Researcher: The target is the mite group 2 allergen Lep d 2: MLKFILVVLVPVLVKSDSASFRACPNGAPAPASVTIQGCSVPPCILRRGQTLKAEVRGIVSPVSTENVQAYTRISLGGVSLGIVMPEELVDACKVIQCPVEAGVALNYTFSYPALYLPILHINVKVRFGLQAGTTQIGCVEFDGIVL

The starting antibody Fv is: VH: EVQLVQSGPELKKPGASVKVSCKASGYTFTNAVINWVRQAPGQGLEWMGWIYIETRKPTYADDFKGRFVFSLDTSVSTAYLQISSLKAEDTAVYYCERIREGSNWGQGTLVTVSS VL: DIQVTQSPSSLSASVGDRVTITCITSTDIQNYLNWYQQKPGKVPKLLISGADTLKPGVPSRFSGSGSGTDFTLTISSLQPEDVATYYCLQSDRSIRTFGQGTKVEIK

Predicted starting complex, target first:
């Protein structure tokens, strides 16, 4: 379908379809879909220093809130690798319109620049989410392979 | 299988220094985390911190910032814990733990600090 | 730092009894909690990772549950070889915190 487009310069020739994902084991509502840049079928290839982007659609908050925090976790066998969202990217309200209303769908693009991966050649779980204090608003988890 | 062999027990006086070694064998020494865990006599486990082998970047728990230093010598597949200005309350068994896909523990090193 | 309160500090039970050990954290750690067993005179051993994932070779009488701030280790039928001190470890973010431990003994 898009073969000639890959020959012709199309920005981002990689087809970014909805990827399979898991609900997070933290009680967060599952969103409608996720598109992971450069990855149509997990496990996704993760390379040190690359930006990891995931567009998450159909996030429906269970609460109305003035403040929304973005987070990330990358883990190995249930152990966090100490990788968290950079401080400048934690305030989701810089990108989305706050307050967020309960029951109203929103989309959010998680972007983790200059991915720091202290352990190579392992399978990891990547988690991106939004929260208000202790209340989970939305979260996705998908598998990655660190190269 | 990864095996961790720690250096033998140490008897030290207050104010001295000690360096505990944790030598790994098996698959590869790189691409793992080395945790350091303390257990004072009759007490529970305390997480002291960890070091990523690949990056050599340590992270210390608050109570272990200062006198406790983690280091590596990858040429001999060994992690080190150095404790300076030893105090009596540093008397404990010190464990190394390697984490990658699984968890492997050293046998522990007893450090005794007495006058 | 994240505080971890483990209870009880000790317990004594009969062979075959169901044993429950609880860890409560001061903040939401999602499911990043591990359980360790330390038999007398031995090094610690990882039993459960990610709150509920049993490690290979661990008997099926051990199970873990919980997420957020409240976590439970269960031994469905206590055996003599289960005499040990059990520790939870919160493993979220970059700092780890052990619970104080639960000493399990046979009556």
């Amino acid at each position: 379908m898009l073969k000639f487009i890959l020959v012709v310069l199309v920005p981002v020739l990689v087809k970014s379809d909805s990827a399979s994902f898991r609900a997070c084991p933290n009680g967060a509502p599952a969103p409608a879909s996720v598109t992971i840049q450069g990855c149509s079928v997990p496990p996704c290839i993760l390379r040190r220093g690359q930006t990891l982007k995931a567009e998450v659609r159909g996030i429906v908050s269970p609460v109305s809130t003035e403040n929304v925090q973005a987070y990330t976790r990358i883990s190995l066998g249930g152990v966090s690798l100490g990788i968290v969202m950079p401080e400048e990217l934690v305030d989701a309200c810089k990108v989305i319109q706050c307050p967020v209303e309960a029951g109203v769908a929103l989309n959010y693009t998680f972007s983790y620049p200059a991915l720091y991966l202290p352990i190579l050649h392992i399978n990891v779980k990547v988690r991106f989410g939004l929260q208000a204090g202790t209340t989970q608003i939305g979260c996705v988890e998908f598998d990655g392979i660190v190269l | 299988e990864v095996q961790l062999v720690q250096s033998g027990p140490e008897l030290k006086k207050p104010g001295a220094s000690v360096k505990v070694s944790c030598k790994a064998s098996g698959y590869t020494f790189t691409n793992a985390v080395i945790n350091w865990v303390r257990q004072a006599p009759g007490q529970g486990l305390e997480w002291m911190g960890w070091i990523y082998i690949e990056t050599r970047k340590p992270t210390y728990a608050d109570d272990f910032k200062g006198r406790f230093v983690f280091s590596l010598d990858t040429s001999v597949s060994t992690a080190y814990l150095q404790i300076s200005s030893l105090k009596a309350e540093d008397t404990a068994v010190y464990y190394c733990e390697r984490i990658r896909e699984g968890s492997n523990w050293g046998q522990g090193t007893l450090v005794t600090v007495s006058s | 730092d994240i505080q971890v309160t483990q209870s009880p500090s000790s317990l004594s039970a009969s062979v075959g009894d169901r044993v429950t050990i609880t860890c409560i954290t001061s903040t939401d750690i999602q499911n990043y909690l591990n359980w360790y067993q330390q038999k007398p005179g031995k090094v610690p051993k990882l039993l459960i990772s990610g709150a509920d994932t049993l490690k290979p070779g661990v008997p099926s009488r051990f199970s873990g549950s919980g997420s957020g701030t409240d976590f439970t280790l269960t031994i469905s039928s206590l055996q003599p070889e289960d005499v040990a001190t059990y520790y939870c470890l919160q493993s979220d973010r970059s700092i780890r915190t052990f619970g104080q431990g639960t000493k399990v003994e046979i009556k």

How does it sit?

Modeller: Every structure and binding outcome here is computed rather than measured. Numbering is sequential along each chain; binder residues carry VH or VL, and the rest are the target's. VH rests against L81 and the loop around I119. VL follows the G77–G82 loop and reaches N26 and two strand arginines, R73 and R127.

Researcher: VL D92 forms a salt bridge with R73, and VL S94 grazes G82. What's the verdict on VL D92→I/S94→R?

Modeller: Unfavourable, with much weaker predicted binding and no reliable pose. Removing an acid and adding an arginine probably suits the positive surface around R73 poorly.

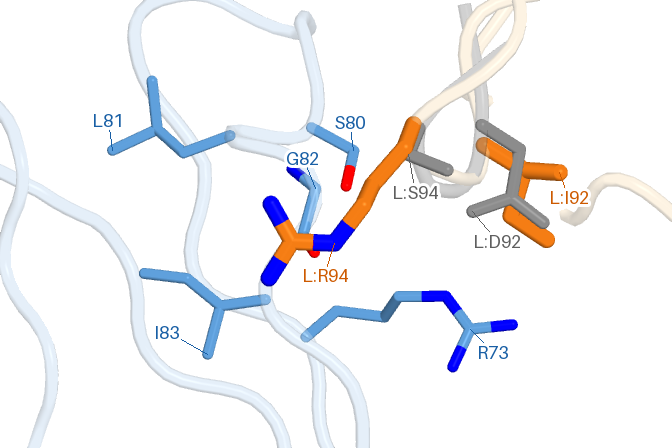
VL D92→I/S94→R overlaid on the starting pose near R73 and G82, with old side chains gray, new ones orange and target residues blue. Throughout, dashed lines are the polar contacts of just the one model drawn; some don't hold up in repeat predictions, and the text doesn't count them.

Researcher: VH V33 touches I119. VL Y32 lies against R73, S75, G78 and R127, hydrogen-bonding to the last. Does VH V33→I/VL Y32→N reduce affinity?

Modeller: Yes, predicted affinity falls sharply, and the placement is uncertain. Asparagine may be too small to replace the ring, though either substitution could be responsible.

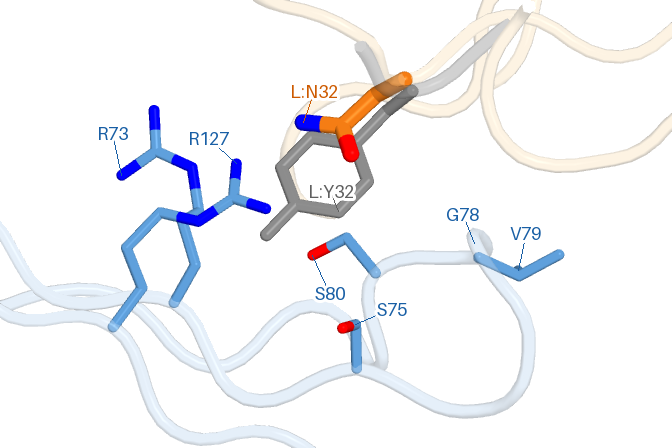
VL Y32→N overlaid on the starting pose near R73, S75 and R127.

Researcher: VL Q30 hydrogen-bonds to N26 and R127, and VL R96 to the S80 backbone. Say whether VL Q30→Y/R96→T raises binding.

Modeller: It doesn't; modelled binding drops greatly. The tyrosine reaches Y71 and Q131 instead, while the threonine holds no lasting contact. VH V33 also leaves I119, and VL Y32 loses its bond to R127. The new contacts apparently cannot replace that polar network.

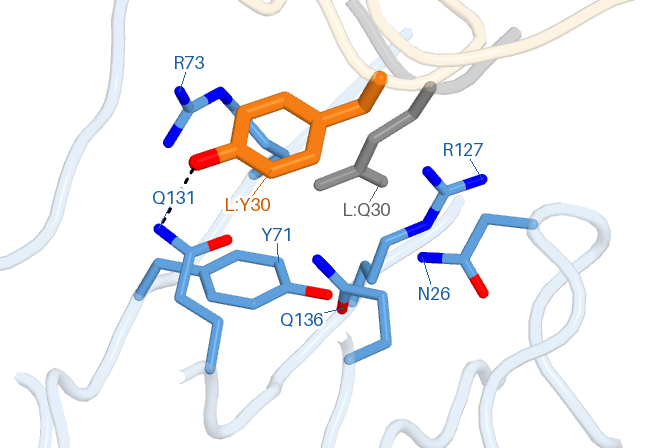
VL Q30→Y with N26, Y71, R127 and Q131.

Researcher: VH T55 touches Y116. VL R93 sits near the like-charged R73 and shares a backbone hydrogen bond with G82. Tell me whether VH T55→I/VL R93→K affects binding.

Modeller: It seems to: predicted binding improves, making this variant the template for further substitutions. Isoleucine contacts both Y116 and P118, plausibly suiting their nonpolar rings. Lysine lies against R73, its backbone bonding to S80. The like charges remain close, so better packing is the likelier explanation.

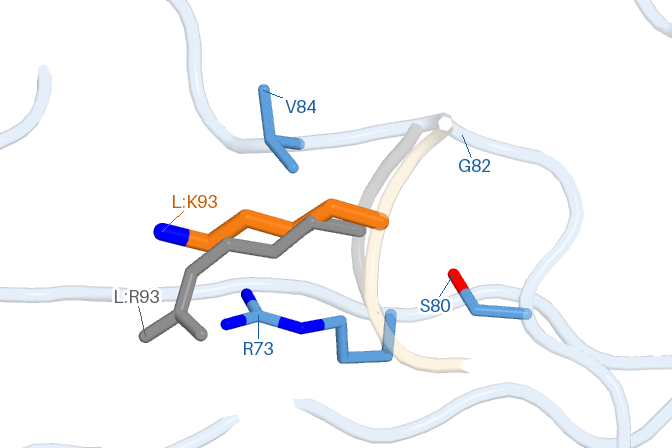
VL R93→K with R73, S80 and G82.

Researcher: VH Y52 bonds to the L81 backbone and touches P118 and I119. VH R100 bonds to the L120 and H121 backbones and, like VH E101, touches I122. VL Y32 meets R73, S75 and R127. What's the verdict on VH Y52→D/R100→S/E101→F with VL Y32→L?

Modeller: Unfavourable: computed binding is far weaker, with no dependable pose. Losing two aromatic rings and several hydrogen bonds probably undermines both chains' hold.

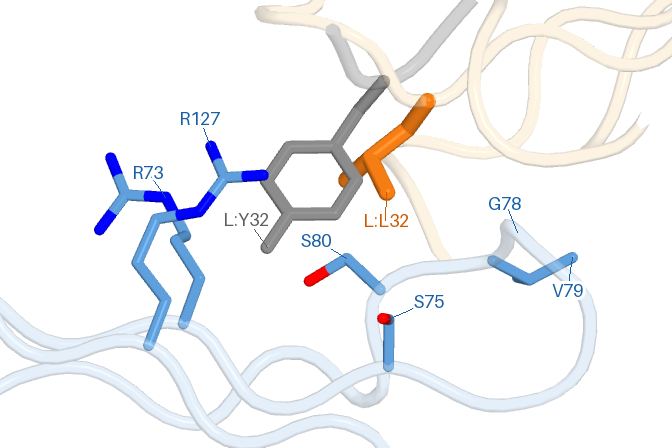
VL Y32→L with R73, S75 and R127.

Researcher: VL S91 bonds to the G78 and S80 backbones and touches V79, while VL D92 pairs with R73. Changing these along with the same two tyrosines, does VH Y52→D with VL Y32→F/S91→M/D92→M reduce affinity?

Modeller: Yes, by a large margin in the prediction, and no clear binding mode emerges. The lost salt bridge and VH ring are plausible causes, but neither is isolated.

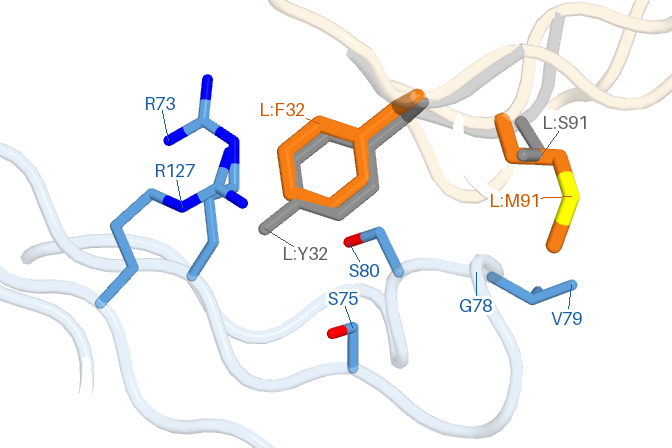
VL Y32→F/S91→M overlaid on the template's pose near G78, S80 and R127.

Researcher: Starting from those same contacts with G78–S80 and R73, say whether VL S91→D/D92→E raises binding.

Modeller: It does in the model, and this becomes the template. Aspartate nestles against S80 and hydrogen-bonds to its backbone. Glutamate keeps the R73 salt bridge, adding packing and a backbone hydrogen bond there. VH N31 and VH W50 gain contacts, while VH Y52, VH I55 and VH R100 lose some. A more acidic loop may suit this arginine-bearing face.

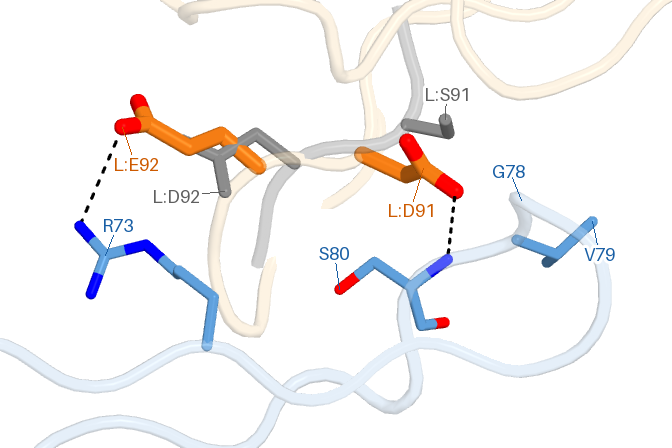
VL S91→D/D92→E with R73, V79 and S80.

Researcher: VH I99 touches V79, and VL D28 has no stable partner. VL N31 and VL Y32 hydrogen-bond to R127, with the ring against both arginines. Tell me whether VH I99→V with VL D28→K/N31→A/Y32→W affects binding.

Modeller: It seems to: predicted binding weakens greatly, leaving no trustworthy pose. Alanine cannot keep the side-chain bond, tryptophan may crowd the site, and lysine adds positive charge to a loop facing arginines.

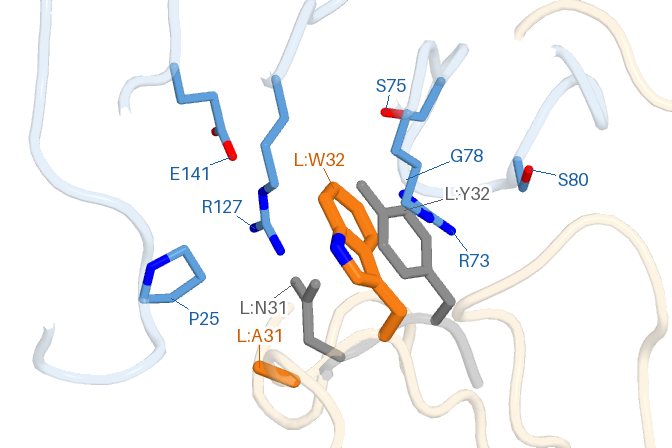
VL N31→A/Y32→W with P25, R73 and R127.

Researcher: VH Y52 holds L81 and P118, VH R100 now touches I119, VL S49 meets G77 and G78, and VL E92 pairs with R73. What's the verdict on VH Y52→R/R100→N with VL S49→Q/E92→S?

Modeller: Unfavourable, with far weaker binding expected. Without a reliable structure, I can only suspect the loss of the ring and the acid again.

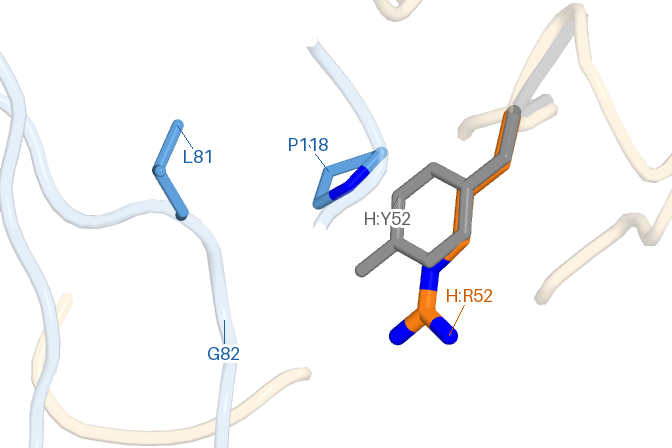
VH Y52→R overlaid on the template's pose near L81, G82 and P118.

Researcher: VH E101 touches L76, and VL K55 bonds to the G77 backbone. VL N31 and VL Y32 still bond to R127. Does VH E101→R with VL N31→D/Y32→F/K55→E reduce affinity?

Modeller: No, it raises predicted affinity, and the template takes all four. VL D31 forms a salt bridge with R127, and VL F32 stays against both arginines without the hydroxyl. VH R101 contacts L76 and G77, while VL E55 has no steady partner. Elsewhere, VH E54 gains contacts with R48 and Y116, though VL S49 loses its G77 bond. Charge pairing may outweigh the lost hydrogen bonds, but no single substitution can be credited.

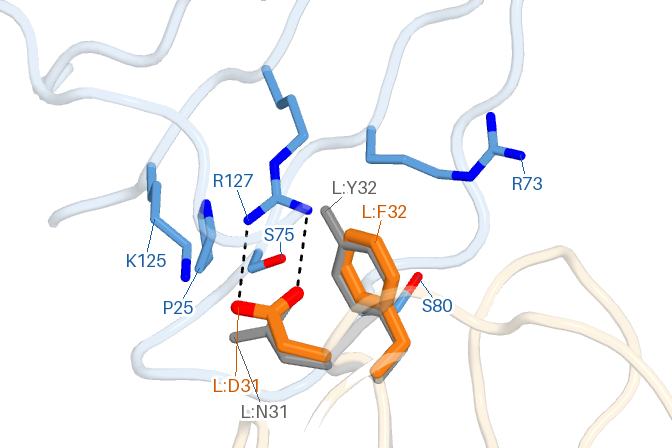
VL N31→D/Y32→F with R73, K125 and R127.

Researcher: VH Y52 bonds to the L81 backbone and touches Y116 and P118; VL F32 covers R73 and R127. Say whether VH Y52→F/VL F32→D raises binding.

Modeller: It doesn't; computed binding falls steeply. VH F52 touches L81, P118 and I119 but lacks the hydrogen bond, and VH E54 loses contacts with R48 and Y116. VL D32 scarcely reaches the arginines, suggesting that charge cannot replace a ring there.

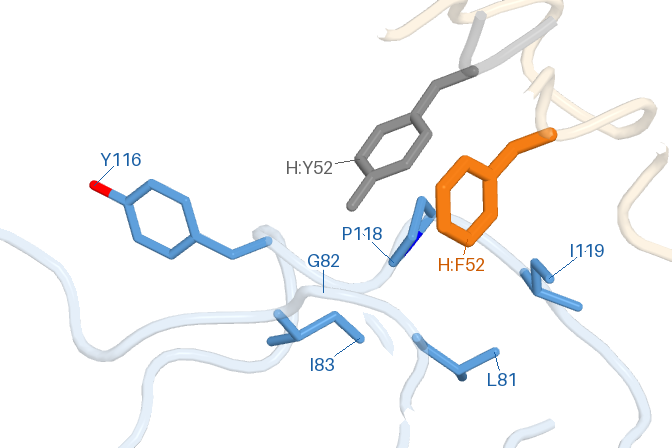
VH Y52→F with L81, Y116, P118 and I119.

Researcher: VH E54 pairs with R48 and bonds to Y116. VL F32 covers the arginines, VL G50 shares a backbone bond with G78, and VL K93 touches R73 and V84. Tell me whether VH E54→I with VL F32→L/G50→Y/K93→R affects binding.

Modeller: It seems to: modelled binding is much weaker. VL Y50 gains extensive contact with S75, G77, G78 and K125. However, VH I54 shifts to L120, VL L32 shifts to G78, and VL R93 keeps only the unfavourable charge near R73. The tyrosine probably cannot offset the weakened hold on the target's arginines.

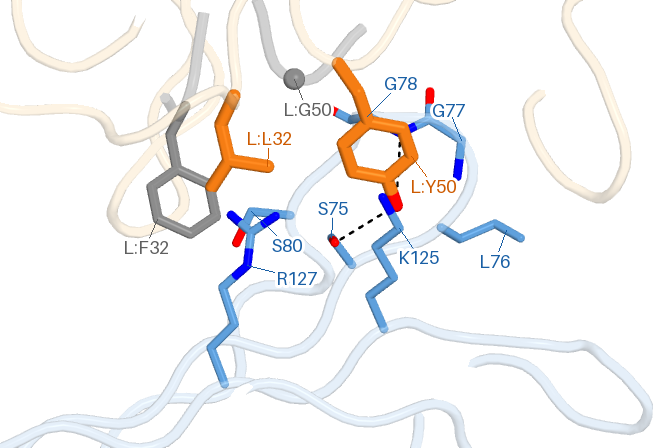
VL F32→L/G50→Y with S75, G77, G78 and K125.

Researcher: VH I99 now touches I119, and VL D31 pairs with R127. What's the verdict on VH I99→L/VL D31→Y?

Modeller: Unfavourable: predicted binding is far weaker and the pose unresolved. The missing salt bridge is a likely cause, although leucine's different branching could also matter.

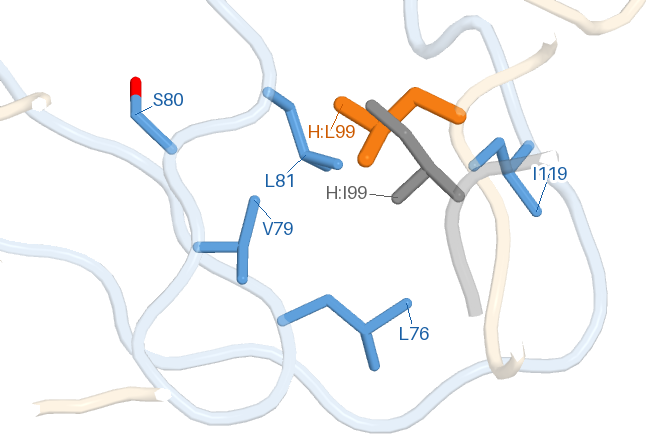
VH I99→L with L76, V79 and I119.

Researcher: VH R100 only brushes L76, as VL S94 does G82. VL F32 covers the arginines, and VL D91 grips S80. Does VH R100→K with VL F32→Y/D91→N/S94→G reduce affinity?

Modeller: Yes, it reduces predicted affinity. VL Y32 regains its R127 bond, VL N91 bonds to G78 and S80, and VL G94 to S80, so the local contacts don't explain the decline. The lost negative charge may contribute, as may VH N31 letting go of I119 and L120.

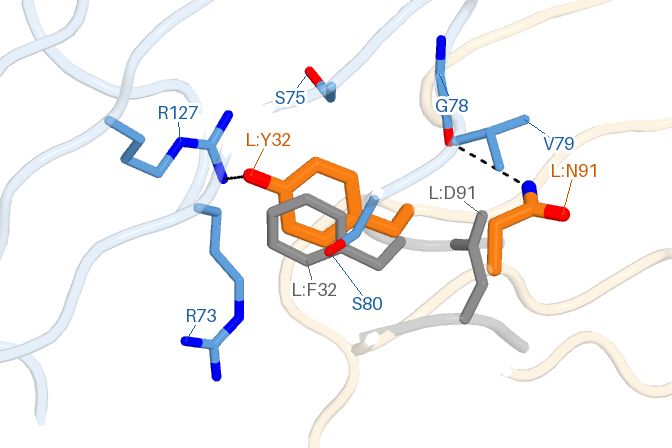
VL F32→Y/D91→N with R73, G78, S80 and R127.

Researcher: Which design is best overall?

Modeller: The template carrying VH T55→I/E101→R and VL N31→D/Y32→F/K55→E/S91→D/D92→E/R93→K. It is predicted to bind far better than the start, with a confidently modelled interface: VH: EVQLVQSGPELKKPGASVKVSCKASGYTFTNAVINWVRQAPGQGLEWMGWIYIEIRKPTYADDFKGRFVFSLDTSVSTAYLQISSLKAEDTAVYYCERIRRGSNWGQGTLVTVSS VL: DIQVTQSPSSLSASVGDRVTITCITSTDIQDFLNWYQQKPGKVPKLLISGADTLEPGVPSRFSGSGSGTDFTLTISSLQPEDVATYYCLQDEKSIRTFGQGTKVEIK

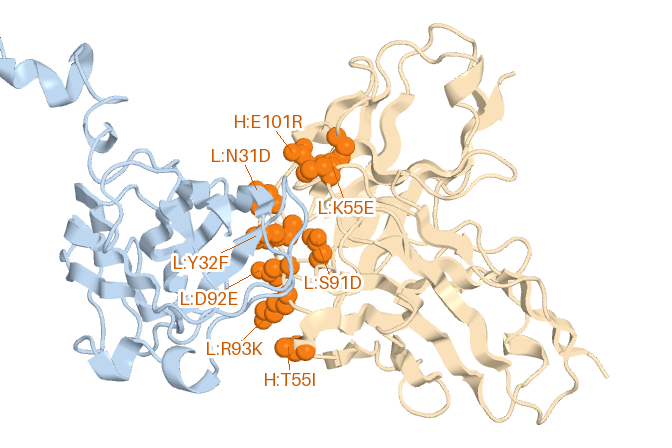
The final complex, with the target pale blue, the binder pale orange and side chains that differ from the start as orange spheres.

Researcher: What does this target want from a binder?

Modeller: The predictions favour acids and an aromatic ring around R73 and R127: aspartate at VL 31, glutamate at VL 92, and phenylalanine or tyrosine at VL 32. Along the G77–G82 loop, they favour hydrogen bonds to the backbone, supplied by VL S49, VL G50, VL D91 and VH Y52. The patch from Y116 to L120 suits nonpolar packing from VH V33, VH Y52, VH I55 and VH I99, flanked by VH N31 bonding to L120 and VH E54 pairing with R48.

They disfavour removing those acids, putting tryptophan or a nonaromatic residue at VL 32, replacing VH Y52, or giving up the polar contacts of VL Q30 and VL R96. Every variant combines substitutions, so these preferences for individual positions remain inferences.